A binder at this site has to cover exposed aromatic and methionine side chains while accommodating the charged and amide groups around them, since polar groups are costly to bury without a partner. The target is a bacterial 2Fe-2S ferredoxin-type domain-containing protein, and the starting design is a helical minibinder of 93 residues.

Target sequence: MNGQGKQNAYIAMTQMTDGSIIVELARSGLTLTVPPGESILDAVRAAGIAATSNCEQGTCGACEVTVLAGVPDHFDAVLSPKDRAAGKTMMICCSGALSERLVLDL

Starting design: PPSSAAMEEEISQVREIFRNHYEYIKEQLDEDEDLDPEYRRELINQARRLLERAVLLFRKILERHGASDDDLIDIMARLFEEFPDLEEILRQQ

This is the structural model for those sequences.
């Protein structure tokens, strides 16, 4: 049981290879490539753009930004199911993208 | 260790978020055994992406508290113990 659980964890962690997300910051005029294993928030900050955060775990809402284009892949506990479906905002500290590209109001 | 309780609370919050999103996916998969194969594949892909998000957040929590990769493996093993059907979903592609 515990040995199978560790084996499954190891397999899952090594099989999680995904493509990068292209993030366009409309107000800054920058385009970022967010690699696997990095949050959008981290990439935005690495580019020198101010972004608000607090919990960085999807529970407080401080990292909410407006989505101008693309489809978020939500992992927050803040938005209602209706707001998640609408895709007009997202928590950039924890959420990703279903589309290859996002355009954010930053 | 002075940050152990805070770290476990942060990990617990991520597990709760994962649980809520995953249970919705599982309800869709369980609702109809004759699901369109393409839609079934999309739900499995959603579960994989959800797991990738959880791994990212667990790693960030561990880094903030100075924990090791061994701790990540233990966290993930407990996640698979809590959601045993997740293993089967990953095997189905």
């Amino acid at each position: 049981m515990n040995g199978q659980g560790k084996q499954n964890a190891y397999i899952a962690m090594t099989q999680m290879t995904d493509g990068s997300i292209i993030v366009e910051l409309a107000r800054s005029g920058l385009t970022l490539t967010v690699p696997p294993g990095e949050s959008i928030l981290d990439a935005v900050r690495a580019a020198g753009i101010a972004a608000t955060s607090n919990c960085e775990q999807g529970t407080c809402g401080a990292c909410e930004v407006t989505v101008l284009a693309g489809v978020p892949d939500h992992f927050d506990a803040v938005l209602s199911p209706k707001d998640r479906a609408a895709g007009k905002t997202m928590m950039i500290c924890c959420s990703g993208a279903l589309s290859e590209r996002l355009v954010l109001d930053l | 260790p002075p940050s152990s309780a805070a770290m476990e609370e942060e990990i617990s919050q991520v597990r709760e978020i994962f649980r809520n999103h995953y249970e919705y996916i599982k309800e869709q998969l369980d609702e109809d055994e004759d699901l369109d194969p393409e839609y079934r594949r999309e739900l499995i892909n959603q579960a994989r992406r959800l797991l990738e998000r959880a791994v990212l957040l667990f790693r960030k929590i561990l880094e903030r508290h100075g924990a090791s990769d061994d701790d990540l493996i233990d966290i993930m093993a407990r996640l698979f113990e809590e959601f045993p059907d997740l293993e089967e979903i990953l095997r189905q592609q």

All structures and effects on binding come from computational prediction, and none is measured. Residues belong to the binder unless assigned to the target.

The first mutant combines H to G at position 21, R to Q at position 53 and I to N at position 61, which push predicted binding sharply downward. Originally, H21 in helix 1 and R53 in helix 2 both lie against target F75, H21 hydrogen-bonds to the backbone of target D76, and I61 grazes target Q57. The mutant cannot be placed reliably on the target. Glycine removes a contacting side chain and tends to loosen helices, although its share of the loss is unknown.

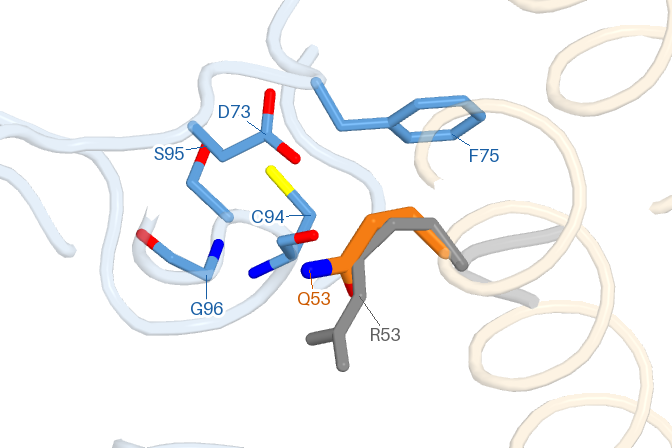
R to Q at position 53 near target D73, F75 and S95, with the old side chain gray, the new one orange and target residues blue. Here and below, any dashes link polar atoms that lie close in one sampled model; a bond that most other predictions lack is treated as absent in the text.

Swapped into the starting design, I to P at position 17, R to F at position 49 and E to M at position 87 severely impair modelled binding. No credible complex emerges. Proline probably distorts helix 1 where I17 meets target F75 and A77. Phenylalanine cannot reproduce the salt bridge from R49 to target D73, and methionine is ill suited to the hydrogen bonds from E87 to target Q4 and N8.

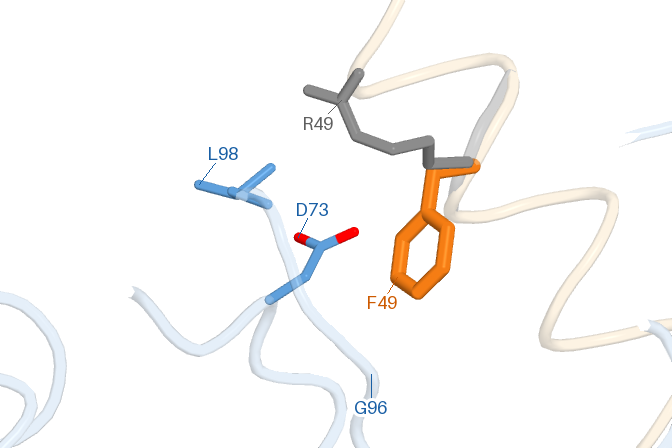
R to F at position 49, overlaid on the earlier pose, with target D73, G96 and L98.

Predicted affinity following K to R at position 60, M to W at position 76 and F to M at position 80 turns out lower, and the binding geometry is uncertain. Arginine keeps the charge that pairs K60 with target D42. In helix 3, M76 rests on target A9 and F80 on target N8, A9 and A12, so reshaping both may spoil a close fit against that target helix.

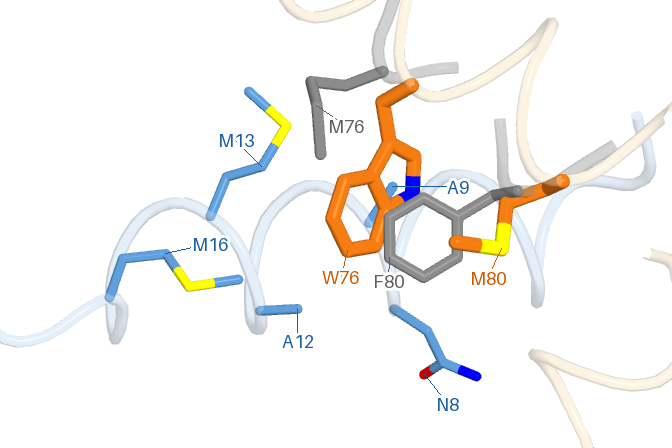
M to W at position 76 and F to M at position 80, with target N8, A9, A12 and M13.

Swap in V to E at position 55 and L to S at position 90, and the mutant is expected to bind much like the starting design, which remains the current lead. V55 only skims target M16, whereas E55 hydrogen-bonds to target Y10. Serine gives up the packing of L90 on target A12. The binder shifts, drawing L72 and I73 off target M13 and bringing R48 onto target M16, so gains and losses may cancel.

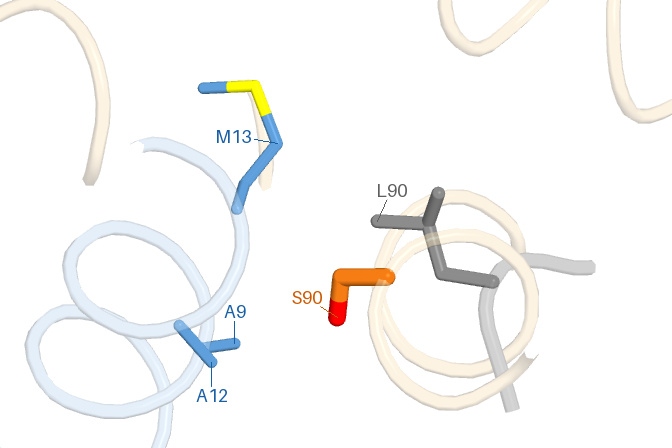
L to S at position 90, with target A9, A12 and M13.

Combining E to Q at position 10, R to H at position 53 and L to M at position 56 yields a binder predicted to grip more firmly, and it becomes the current lead. H53 stays against target F75 and adds a hydrogen bond to target D73. Flexible M56 keeps leucine's contacts with target G37 and E38 and also reaches target S39 and C94. Q10 still touches target Q57 without glutamate's hydrogen bond, while Q13 gains one to that residue. A closer fit along helix 2 is a plausible cause, though no substitution is tested alone.

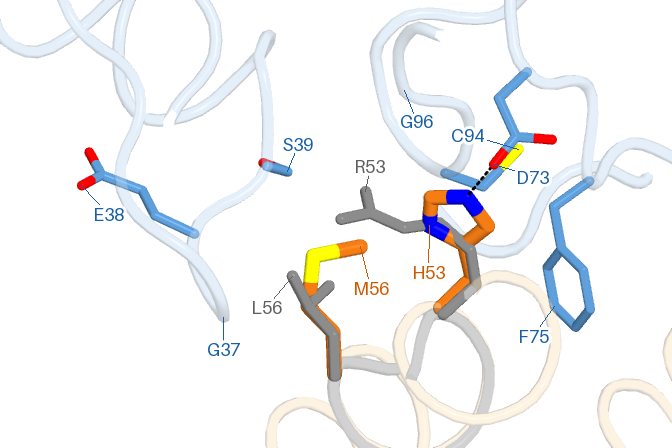
R to H at position 53 and L to M at position 56, with target G37, E38, S39, D73, F75 and C94.

Together, L to E at position 50, M to Q at position 56 and E to R at position 81 are expected to weaken the complex greatly. No dependable structure results. Glutamate puts a charge where L50 covers target F75, and glutamine puts an amide where M56 reaches target C94. Both are probably costly to bury. E81 has no persistent contact to lose.

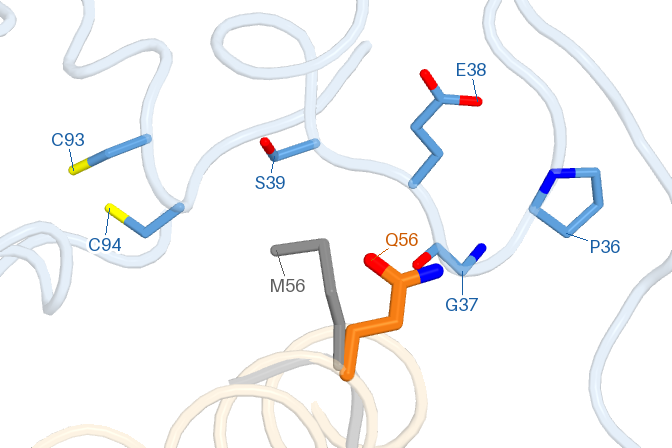
M to Q at position 56, overlaid on the earlier pose, with target G37, E38, S39 and C94.

Substituting Q to M at position 10, I to V at position 73 and E to R at position 87 moves computed binding downward. Each new residue keeps its predecessor's partners: M10 meets target Q57, V73 meets target K6 and Y10, and R87 hydrogen-bonds to target N8. D74 even gains a salt bridge with target K6, so the contacts do not account for the decline.

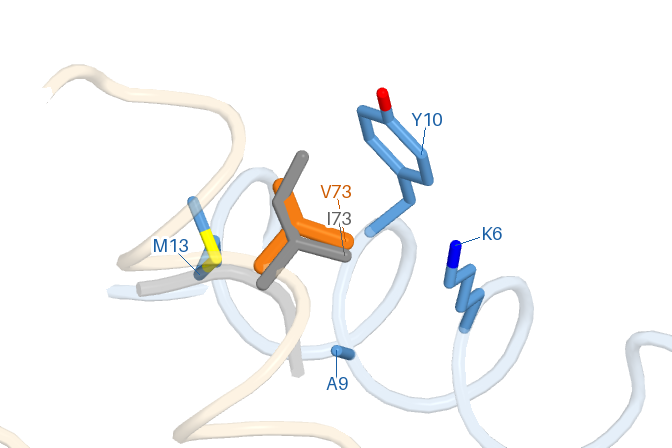
I to V at position 73, with target K6, Y10 and M13.

Introduced into the current lead, I to T at position 17 and H to Y at position 21 boost predicted binding, and both are carried forward. The smaller T17 keeps target F75 but releases target A77. Y21 preserves the hydrogen bond to the backbone of target D76, lies across target H74, F75 and D76, and hydrogen-bonds to target R84. A larger ring with a polar tip appears to suit this mixed surface, although threonine may also contribute.

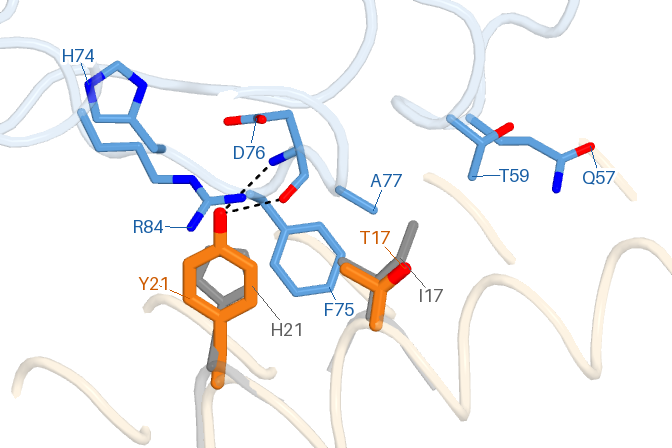
H to Y at position 21 and I to T at position 17, with target H74, F75, D76, A77 and R84.

Modelled affinity after V to F at position 14, M to E at position 56 and L to H at position 57 comes out far lower. The binder repositions: bulky F14 lands on target L98, E56 leaves methionine's site for target M16, and H57 trades leucine's packing on target Q57 and C94 for a hydrogen bond to target D73. Q10 loses target Q57, and T17 loses target F75. Repulsion between E56 and target E38 could help drive the move.

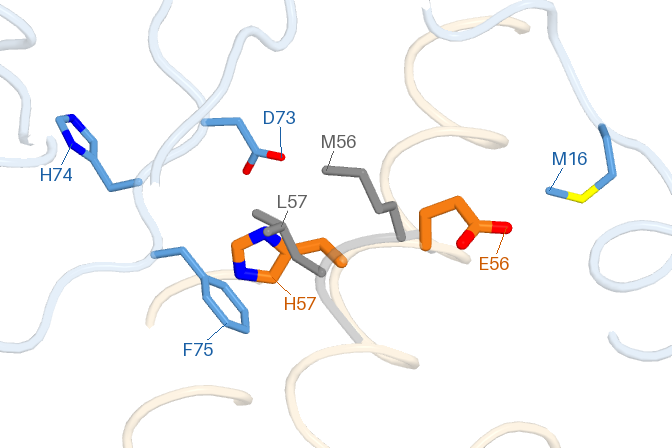
L to H at position 57 and M to E at position 56, with the old binder overlaid on the new pose, near target M16, D73 and F75.

With N to M at position 20, L to I at position 50 and I to L at position 73, the design ends up a stronger predicted binder and becomes the current lead. M20 brushes target D76, A77 and R84, where asparagine has no lasting contact. I50 remains on target F75, and L73 keeps target Y10 and M13 while leaving target K6. Elsewhere, E52 gains a hydrogen bond to the backbone of target T17 and F80 loses target N8. These modest adjustments point to no single cause.

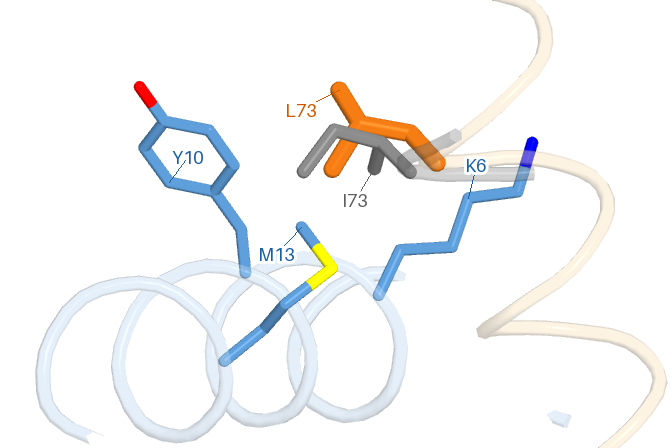
I to L at position 73, with target K6, Y10 and M13.

Making V to Q at position 55, A to Y at position 67 and E to N at position 81 gives a binder computed to hold about as firmly as the current lead, which is retained. Q55 keeps valine's contact with target M16 and adds target M13, without evident benefit. Y67 sits in a loop with no regular target partner, and N81 only grazes target G5.

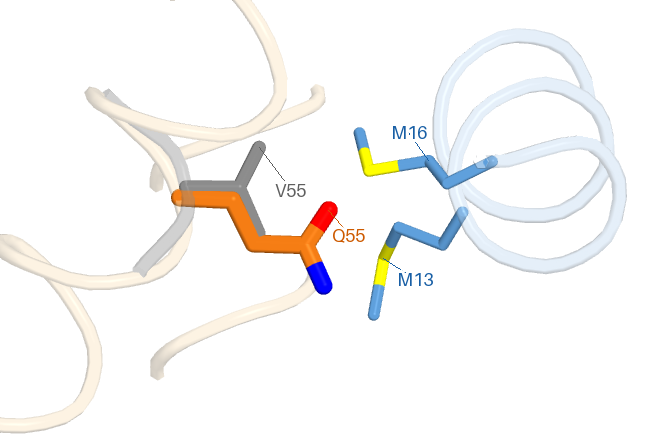
V to Q at position 55, with target M13 and M16.

The pair Q to S at position 13 and V to Q at position 55 is expected to leave the strength of the complex essentially unchanged, and is not adopted. The shorter serine loses the hydrogen bond to target Q57, and a backbone hydrogen bond between Q10 and that residue also disappears. Q55 here loses contact with target M16. These interactions therefore seem dispensable.

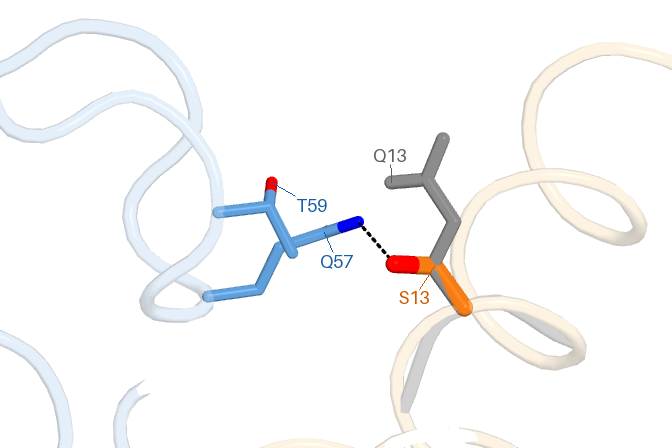
Q to S at position 13, with the old binder overlaid on the new pose, near target Q57 and T59.

Taken together, V to T at position 14, R to I at position 49 and L to R at position 72 drive predicted binding steeply downward, leaving no trustworthy pose. In the current lead, V14 touches target Q57, R49 pairs with target D73 alongside target L98, and L72 rests on target M13. Removing the salt bridge and placing a charge against methionine are both plausible penalties.

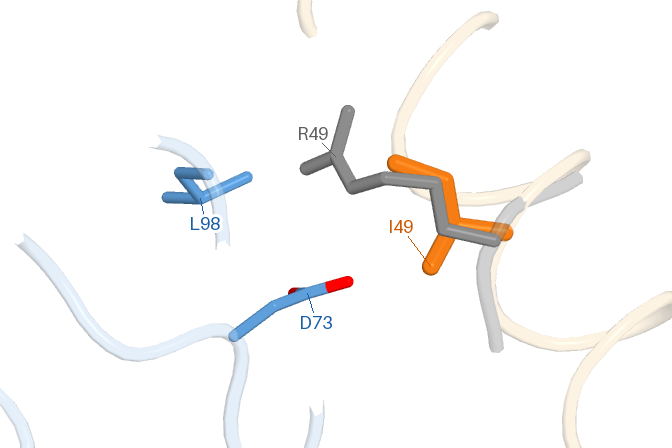
R to I at position 49, overlaid on the earlier pose, with target D73 and L98.

Placed in the current lead, T to L at position 17, Y to E at position 21 and I to T at position 61 strongly impair computed binding. L17 extends to target D76 and A77, and E21 forms a salt bridge with target R84. However, tyrosine's packing on target H74 and D76 is lost, along with its backbone hydrogen bond, and T61 largely withdraws from target Q57. An exposed ion pair may be poor compensation for the ring.

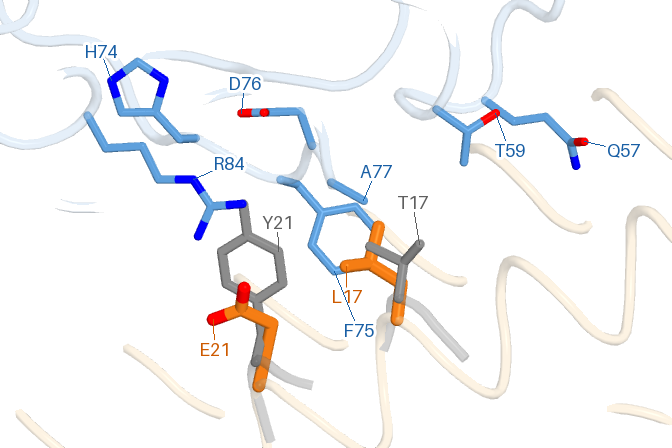
Y to E at position 21 and T to L at position 17, with target H74, F75, D76, A77 and R84.

Predicted affinity following E to N at position 81 and F to H at position 83 is about the same, and neither substitution is kept. Position 81 in helix 3 and position 83 in the adjoining loop make no sustained target contact before or after, which probably explains their tolerance.

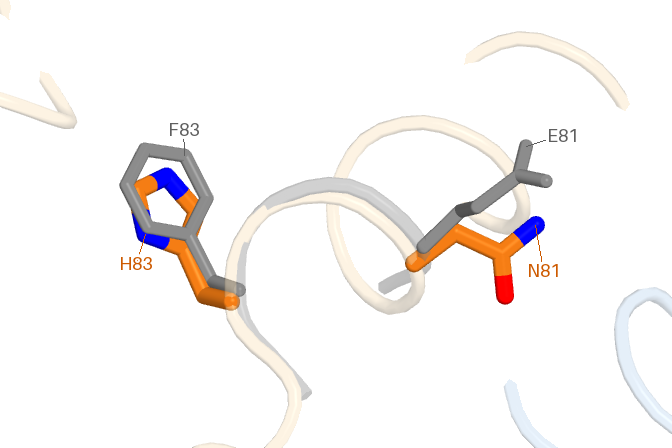
E to N at position 81 and F to H at position 83, with no target residue near enough to draw.

Swap in Y to M at position 21 and R to M at position 49, and the modelled binder ends up far weaker, with no well-defined placement. Methionine offers nonpolar bulk, but cannot replace the hydrogen bonds from Y21 to target D76 and R84 or the salt bridge from R49 to target D73. Bulk alone appears insufficient at one or both positions.

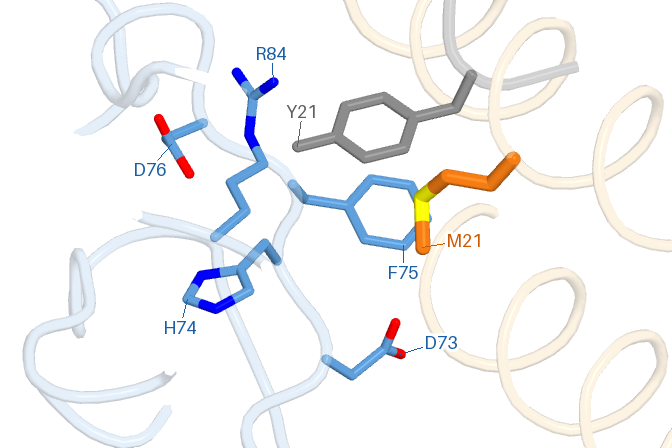
Y to M at position 21, with target H74, F75, D76 and R84.

Pairing V to Q at position 55 with E to S at position 88 yields a binder predicted to grip about as firmly as the current lead, which stands. Q55 touches target M13 in place of M16, F80 regains target N8, and position 88 has no stable contact either way. As in earlier mutants, position 55 seems to accept a polar residue without profiting from it.

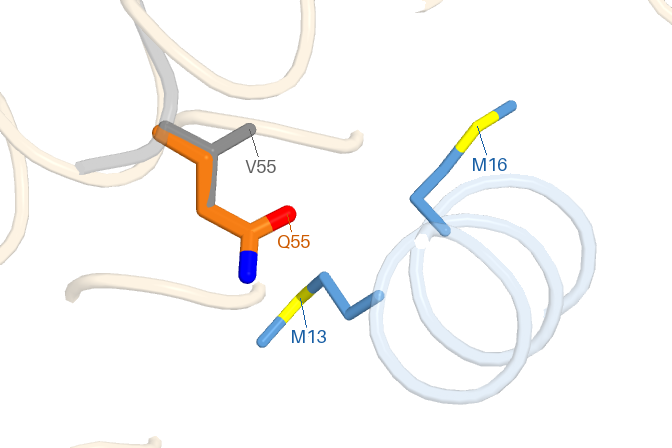
V to Q at position 55, beside target M13 and M16.

The best design overall carries Q10, T17, M20, Y21, I50, H53, M56 and L73. It is predicted to bind far better than the starting design, and its interface is modelled with confidence.

Final sequence: PPSSAAMEEQISQVRETFRMYYEYIKEQLDEDEDLDPEYRRELINQARRILEHAVMLFRKILERHGASDDDLLDIMARLFEEFPDLEEILRQQ

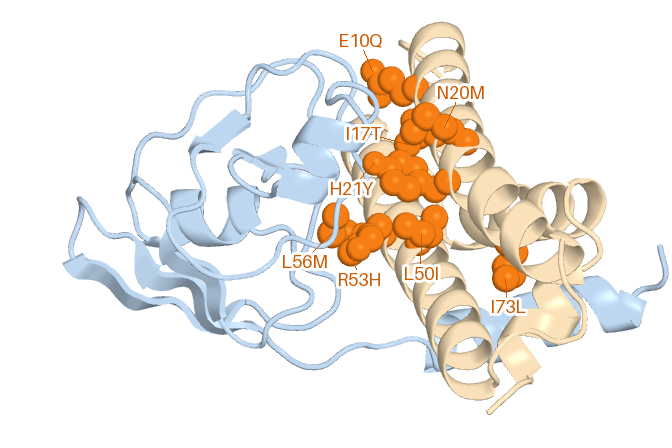
The final complex, with the target pale blue, the binder pale orange and side chains that differ from the start as orange spheres.

The predictions favor a binder that surrounds target F75 with largely uncharged side chains, here T17, Y21, I50, H53, A54 and L57, and meets the neighboring polar groups. They favor tyrosine at position 21 for target D76 and R84, arginine at 49 and histidine at 53 for target D73, and methionine at 56 between target E38 and C94. K60 and R64 pair with target D42 and E56, while nonpolar L72, L73, M76 and F80 cover the target helix bearing A9, Y10 and M13.

Positions 13, 55, 67, 81, 83, 88 and 90 accept some change with little predicted effect. The predictions disfavor glycine or proline on the contacting face of helix 1, loss of the ring at 21 or the positive charge at 49, and polar or charged replacements at 50, 56, 57, 61 and 72. Because every mutant combines substitutions, each of these preferences remains an inference.